Scientist: The target is an HD/PDEase domain-containing protein from Pleosporomycetidae: MPSNDLDQLPVPRLPIREEDKRLFASINGFVHQYMSNYDNSHDYQHILRVLSNTNRIHQAELKADPSASYDTTAMFLAAALHDVGDHKYAKPGEDVEHQIANTLLHHGASKELALKVQTIVKHVSYSHEASNPQGVALCLEQHPELAIVQDADRLDAIGAVGIARTFSFGAAKMPDLPMGRTIDHFEEKLYRLAGIMKTASGREMARQRHEILMEFVDKMEELVNDSVIRESRERLK

The starting design is a 76-residue minibinder: SEEERERERRRILREAEELLGEFAGFPERDRKLAQLFFDFLKKVIEGPDEYGELSNDVLEMLLDVFRRMHRQAAAR

Predicted complex (target, then binder):
């Protein structure tokens, strides 16, 4: 029996304009397949959470400033595509630098939209911003949608979700008492990510997720007797 | 379904309580770490989900972390 795969994907309800729903659905199907080709079904769940975070931040920002305007099509496409083009998945001869724009063109996006989304996606990652802060700052001025997508992605690295992801995916090597040592590194990442949130709504959501963790992280550090590292983190605040 | 989601949350919490009990004969440090993680997981499960971060698959991943803590402690 035929099935409508687009109706079967677990996608959050998003405020996509009617004329753009077909393009978004097509891209969502591509991303689902792209993640499945690398046997990373948990990575597609990350995309779904980032889409949900993007929607929540967007709604909160509009509530705080009703005169704000965002290109919702570009914003949600960037959120969906932000992990496409990772060099570790590139095949020989593949144009990784333009993969986002090429994908969007093949799915029927205009050239203007395809290039805009590619520009936004290029500047989402924390590691890219750390190495090119001026380029990211310029992109934020030109494309305020980047601020929302950055915050949405970074929220998925903190809080209960961040702990689950860190221990579930990054723990190929979990020696002796990994909770204490893993928590130390996780707290450092948490502190850095919360400090670079771009939107007021993203900062508040990060603060709330961080509060849930604070008691747990502090008590874990006390049990592993890590006073030297703890003192260094406090000085960096 | 909301009823199914709440049923899964109750199951996850119940399994976490049972796992916490399996630390009873372990050294004091292991018991304290287990209690801290359980308190964290319970707080997450019973807390509000205003931001949609708490799907059952995330909660199951946290339970699996707790299971790994037990296995590592038992191996010592």
């Amino acid at each position: 029996m035929p099935s409508n795969d687009l109706d079967q994907l677990p996608v959050p309800r998003l405020p996509i304009r009617e004329e753009d729903k077909r393009l978004f659905a097509s891209i969502n199907g591509f991303v689902h397949q792209y993640m499945s080709n690398y046997d990373n079904s948990h990575d597609y769940q990350h995309i779904l959470r980032v889409l949900s975070n993007t929607n929540r931040i967007h709604q909160a920002e509009l509530k705080a400033d009703p005169s704000a305007s965002y290109d919702t099509t570009a914003m949600f496409l960037a959120a969906a595509l932000h992990d496409v083009g990772d060099h570790k998945y590139a095949k020989p001869g593949e144009d990784v630098e333009h993969q986002i724009a090429n994908t969007l063109l093949h799915h029927g996006a205009s050239k203007e939209l395809a290039l805009k989304v590619q520009t936004i996606v290029k500047h989402v990652s924390y590691s890219h911003e750390a190495s090119n802060p001026q380029g990211v700052a310029l992109c934020l001025e030109q494309h305020p949608e980047l601020a929302i997508v950055q915050d949405a992605d970074r929220l998925d690295a903190i809080g209960a979700v961040g702990i689950a992801r860190t221990f579930s995916f990054g723990a190929a090597k979990m020696p002796d008492l990994p909770m204490g040592r893993t928590i130390d590194h996780f707290e450092e990442k948490l502190y850095r990510l919360a400090g670079i949130m771009k939107t007021a709504s993203g900062r508040e959501m990060a603060r709330q997720r961080h509060e849930i963790l604070m008691e747990f992280v502090d008590k874990m550090e006390e049990l592993v007797n890590d006073s030297v590292i703890r003192e260094s983190r406090e000085r960096l605040k | 379904s909301e009823e199914e989601r709440e049923r899964e949350r109750r199951r996850i919490l119940r399994e976490a309580e049972e796992l916490l009990g399996e630390f009873a004969g372990f050294p004091e440090r292991d018991r304290k770490l287990a209690q801290l993680f359980f308190d964290f997981l319970k707080k997450v499960i019973e807390g509000p989900d205003e931001y949609g971060e708490l799907s059952n698959d995330v909660l199951e991943m946290l339970l699996d972390v707790f299971r790994r803590m037990h296995r590592q402690a038992a191996a010592r």

How does it sit on the target?

Colleague: Every structure and outcome here is a computed prediction rather than a measurement. The binder's second helix lays Leu33, Leu36, Phe37 and Phe40 against a hydrophobic surface that includes target Phe216, Met220 and Leu223. Its third helix sets Val58, Met61, Leu62 and Val65 along target Val161, Ala164 and Phe167.

Scientist: With that as the baseline, what does L54V do in the binder loop between those helices?

Colleague: It is predicted to be neutral, so the baseline stays. Leucine and the shorter valine both only graze target Ala160.

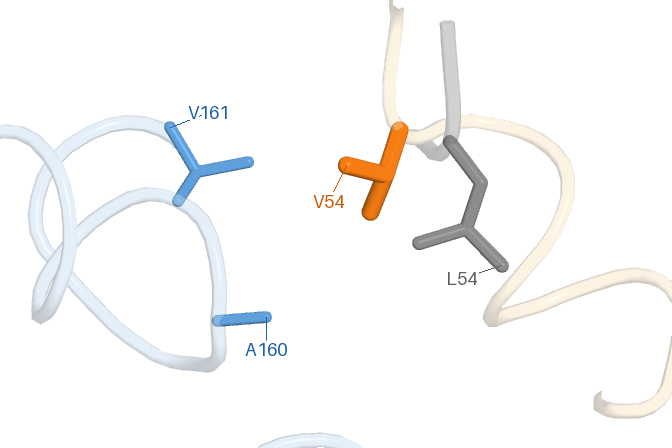
L54V near target Ala160 and Val161, with the old side chain gray, the new one orange and target residues blue. In every panel, a dashed line is a polar contact in that particular model; the text goes by what most predictions agree on, which may be fewer bonds.

Scientist: What about R29A in helix 2, with R76K at the binder's C-terminus?

Colleague: Predicted affinity decreases. Binder Arg29 hydrogen-bonds to the backbone of target Leu223 and rests against Val224, while binder Arg76 has no stable contact. Alanine cannot supply that side-chain bond, but this candidate cannot be placed reliably, and neither mutation can be blamed alone.

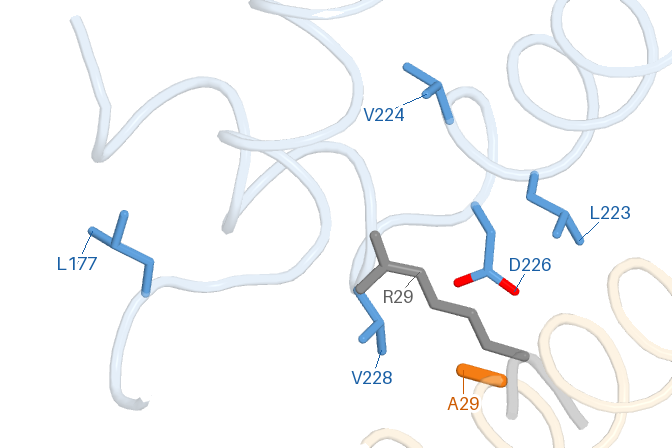
R29A beside target Leu223, Val224 and Asp226.

Scientist: And F40Y in helix 2, with R68K in helix 3?

Colleague: The pair is predicted to bind more weakly. Binder Phe40 sits among target Ala160, Ile163, Leu213 and Phe216, and binder Arg68 hydrogen-bonds to the backbone of target Phe167. A hydroxyl may suit that nonpolar pocket poorly, or lysine may miss the bond. There is no dependable pose to settle it.

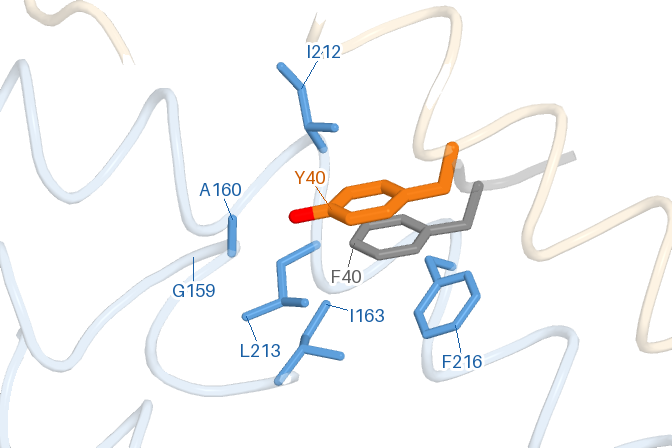
F40Y among target Ala160, Ile163, Leu213 and Phe216.

Scientist: How does R29L fare?

Colleague: It brings a predicted gain and becomes the baseline. Binder Leu29 gives up the hydrogen bond and lies against target Leu223 and Ser227, plausibly extending the hydrophobic contact. Elsewhere, binder Met61 picks up target Ser168, while contacts with target Met179, Leu213 and Met220 drop away.

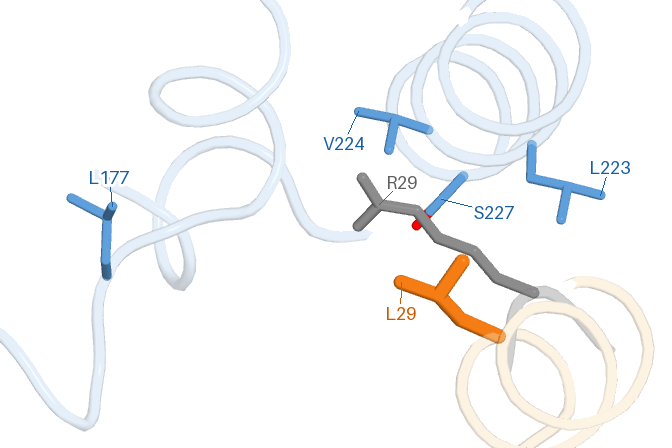
R29L beside target Leu223, Val224 and Ser227.

Scientist: What happens with E6R in helix 1 and F66M in helix 3?

Colleague: Predicted affinity increases, and both are carried forward. Neither position holds a contact with the target before or after. Binder Leu33 and Phe37 now reach target Met220, so the effect may be indirect, though neither mutation can be singled out.

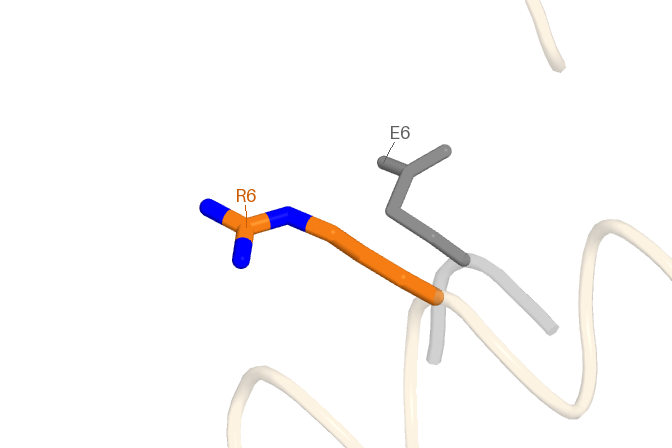
E6R, with no target residue near enough to draw.

Scientist: What about E50S in the loop, with V65M in helix 3?

Colleague: That is a large predicted loss. Binder residue 50 only brushes target Gln208 either way. Binder Val65 meets target Phe167 and Ser168, whereas methionine keeps just Phe167, and binder Leu33 and Phe37 lose target Met220. The longer side chain might shift the helices, though E50S could also contribute.

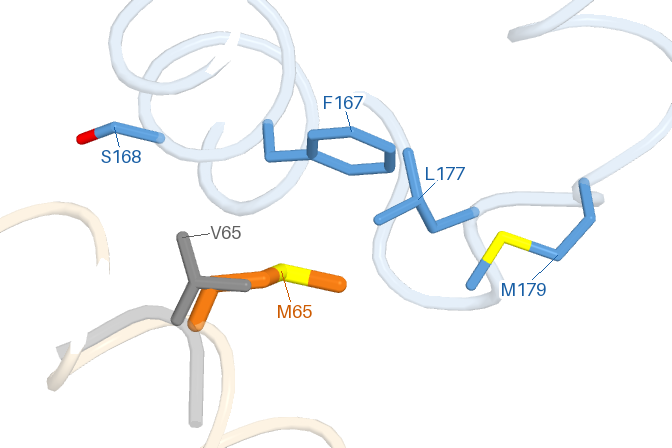
V65M near target Phe167, Ser168 and Met179.

Scientist: And L29E?

Colleague: It is predicted to be strongly deleterious. The leucine's packing against target Leu223 and Ser227 disappears, and binder Leu33 loses target Met220. In this pose the glutamate lies near target Glu231, so repulsion may add to the cost.

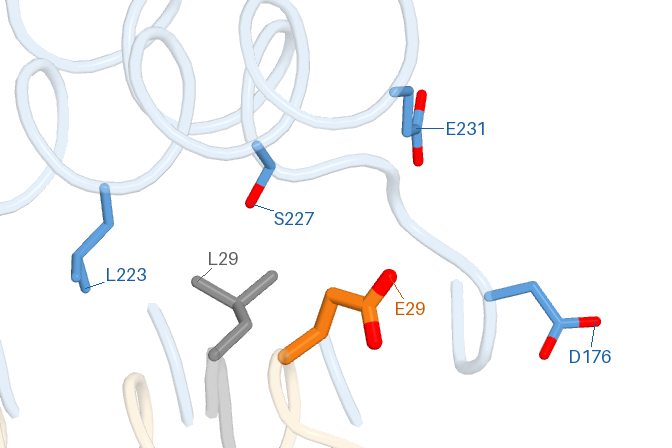
L29E near target Leu223, Ser227 and Glu231.

Scientist: What do F37Y and K43Q do together in helix 2?

Colleague: Predicted affinity decreases sharply, and no reliable pose emerges. In the baseline, binder Phe37 nestles among target Phe167, Phe216 and Met220, and binder Lys43 forms a salt bridge with target Glu215. Burying a hydroxyl or removing that charge pair could each be costly.

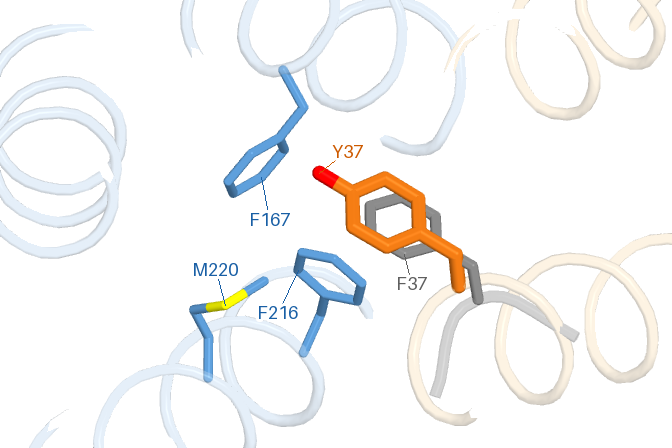
F37Y among target Phe167, Phe216 and Met220.

Scientist: How about L29K, with M69I in helix 3?

Colleague: Predicted affinity is about unchanged, and the baseline stays. Binder Lys29 only skims target Ser227 and Glu231, and binder Leu33 and Phe37 lose target Met220. Binder Ile69, however, reaches target Leu177, where methionine has no stable contact. These changes may offset each other.

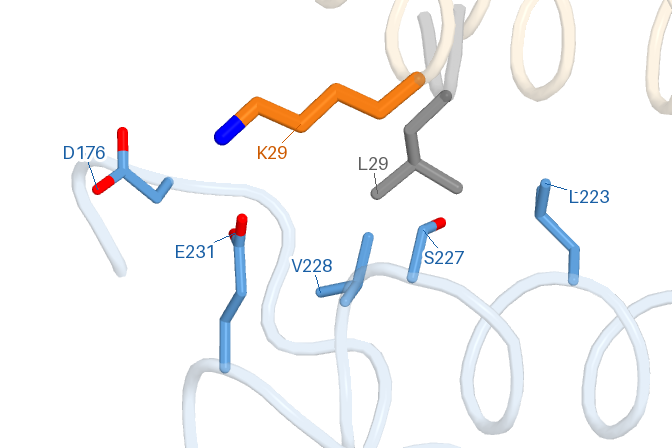
L29K near target Leu223, Ser227 and Glu231.

Scientist: What does F37T do?

Colleague: This candidate is predicted to bind much more weakly. Its placement is uncertain, but a small, polar threonine probably cannot fill the space the ring occupies between target Phe167, Phe216 and Met220.

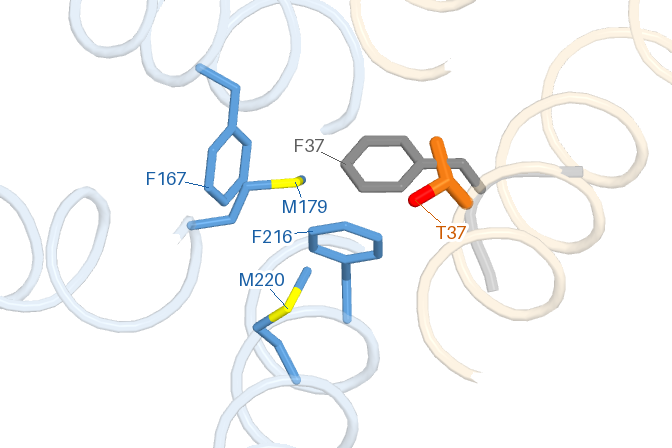
F37T among target Phe167, Met179, Phe216 and Met220.

Scientist: And M61S in helix 3?

Colleague: It gives a predicted loss. Binder Met61 lies across target Ala164 and Arg165, whereas serine scarcely reaches target Ser168. Binder Leu33 and Phe37 also lose target Met220, suggesting that the long, nonpolar side chain helps seat the binder.

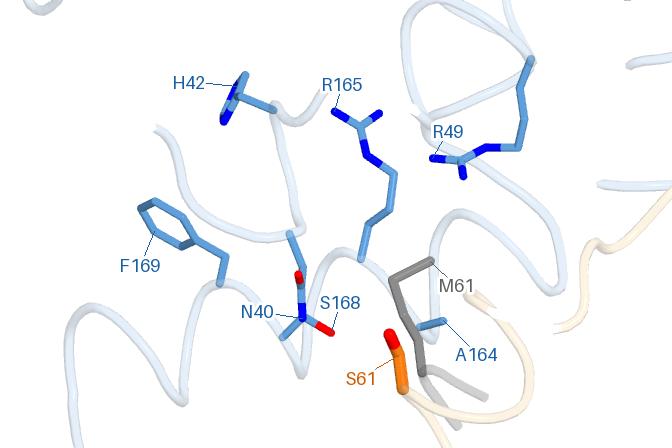
M61S near target Ala164, Arg165 and Ser168.

Scientist: What about F37Y with V44T, also in helix 2?

Colleague: The combination is predicted to be deleterious. Binder Tyr37 keeps target Phe216 but loses Phe167 and Met220, while binder residue 44 grazes target Ala160 either way. A salt bridge from binder Glu53 to target Arg209 appears, as does a hydrogen bond from binder Gln72 to the backbone of target Leu177, but binder Glu28 loses its bridge to target Arg230. A poor fit for tyrosine would agree with both F37Y candidates, though neither isolates it.

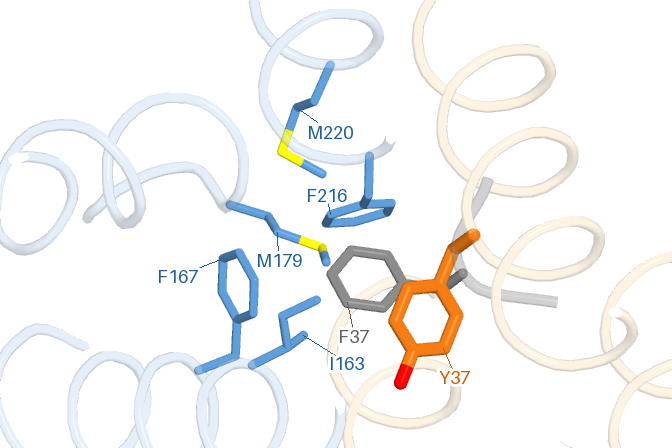
F37Y near target Ile163, Phe167, Phe216 and Met220.

Scientist: How does L54V fare on the current baseline?

Colleague: Here it is predicted to be beneficial, and it joins R29L, E6R and F66M. Leucine lightly touches target Ala160 and Val161, and valine only Ala160. The contacts do not explain why the same mutation is neutral in the starting design.

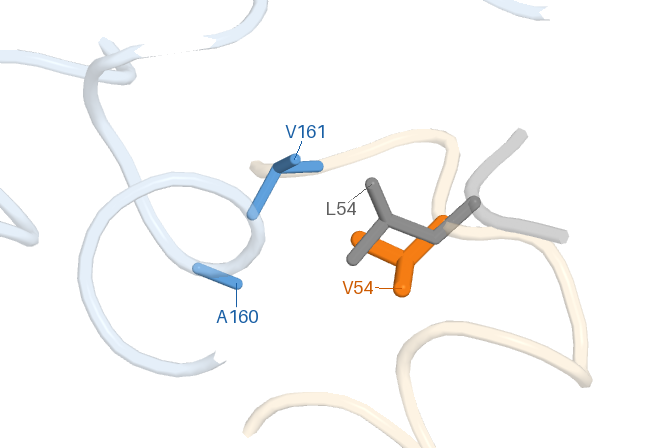
L54V beside target Ala160 and Val161.

Scientist: And L29E on this baseline?

Colleague: Predicted affinity decreases, so leucine stays. Glutamate gives up target Leu223 and Ser227 and finds no lasting partner. Binder Leu33 gains target Met179, apparently without making up the difference.

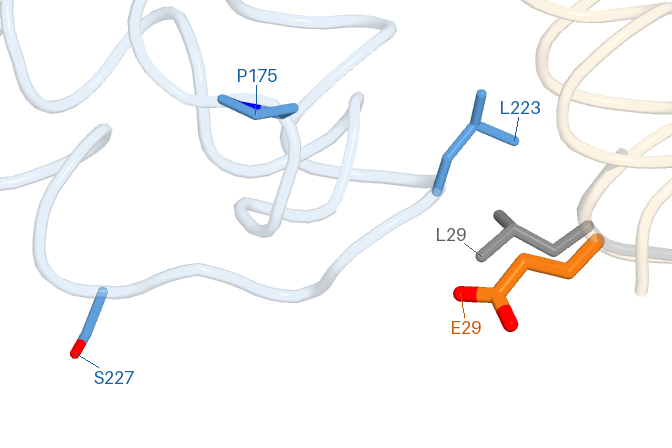
L29E near target Pro175, Leu223 and Ser227.

Scientist: What about L29E with G47H in the loop after helix 2?

Colleague: This candidate is predicted to bind more tightly and becomes the baseline. Binder Glu29 just brushes target Ser227, and binder residue 47 has no stable contact as glycine or histidine. Binder Val65 gains target Ser168, and binder Met69 gains target Met179. Since L29E alone is a predicted loss on the same baseline, adding G47H appears to make the difference. Replacing a flexible glycine might reshape the loop, but no direct contact explains it.

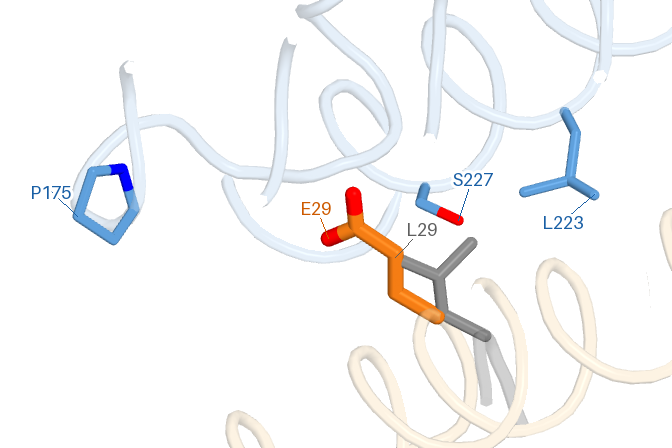
L29E near target Pro175, Leu223 and Ser227.

Scientist: Which design comes out best overall?

Colleague: That one, with a large predicted gain over the start. It carries E6R, R29E, G47H, L54V and F66M: SEEERRRERRRILREAEELLGEFAGFPEEDRKLAQLFFDFLKKVIEHPDEYGEVSNDVLEMLLDVMRRMHRQAAAR

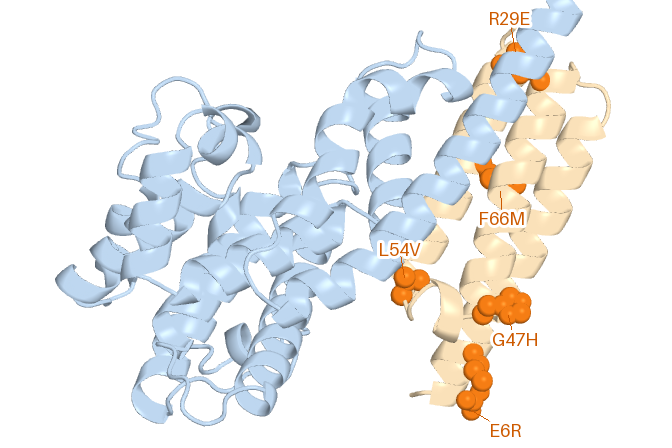
The final complex, with the target pale blue, the binder pale orange and side chains that differ from the start as orange spheres.

Scientist: So what does this target want from a binder?

Colleague: The predictions favor a hydrophobic face on helix 2, with binder Leu33, Leu36, Phe37 and Phe40 covering the surface around target Phe216 and Met220. On helix 3, they favor nonpolar Val58, Met61, Leu62, Val65 and Met69 against target Val161, Ala164, Phe167 and Met179. Around that core, binder Glu28, Lys32 and Asp57 form modelled salt bridges with target Arg230, Asp226 and Arg49, respectively.

The clearest things to avoid are small polar replacements for binder Phe37 and Met61. Tyrosine at 37 or 40 and methionine at 65 also look unfavorable, though only paired mutations support that. At binder position 29, leucine is the best single change, and glutamate is part of a predicted gain only alongside His47. Positions with little or no target contact can also shift predicted affinity, so each mutation needs judging in the sequence that carries it.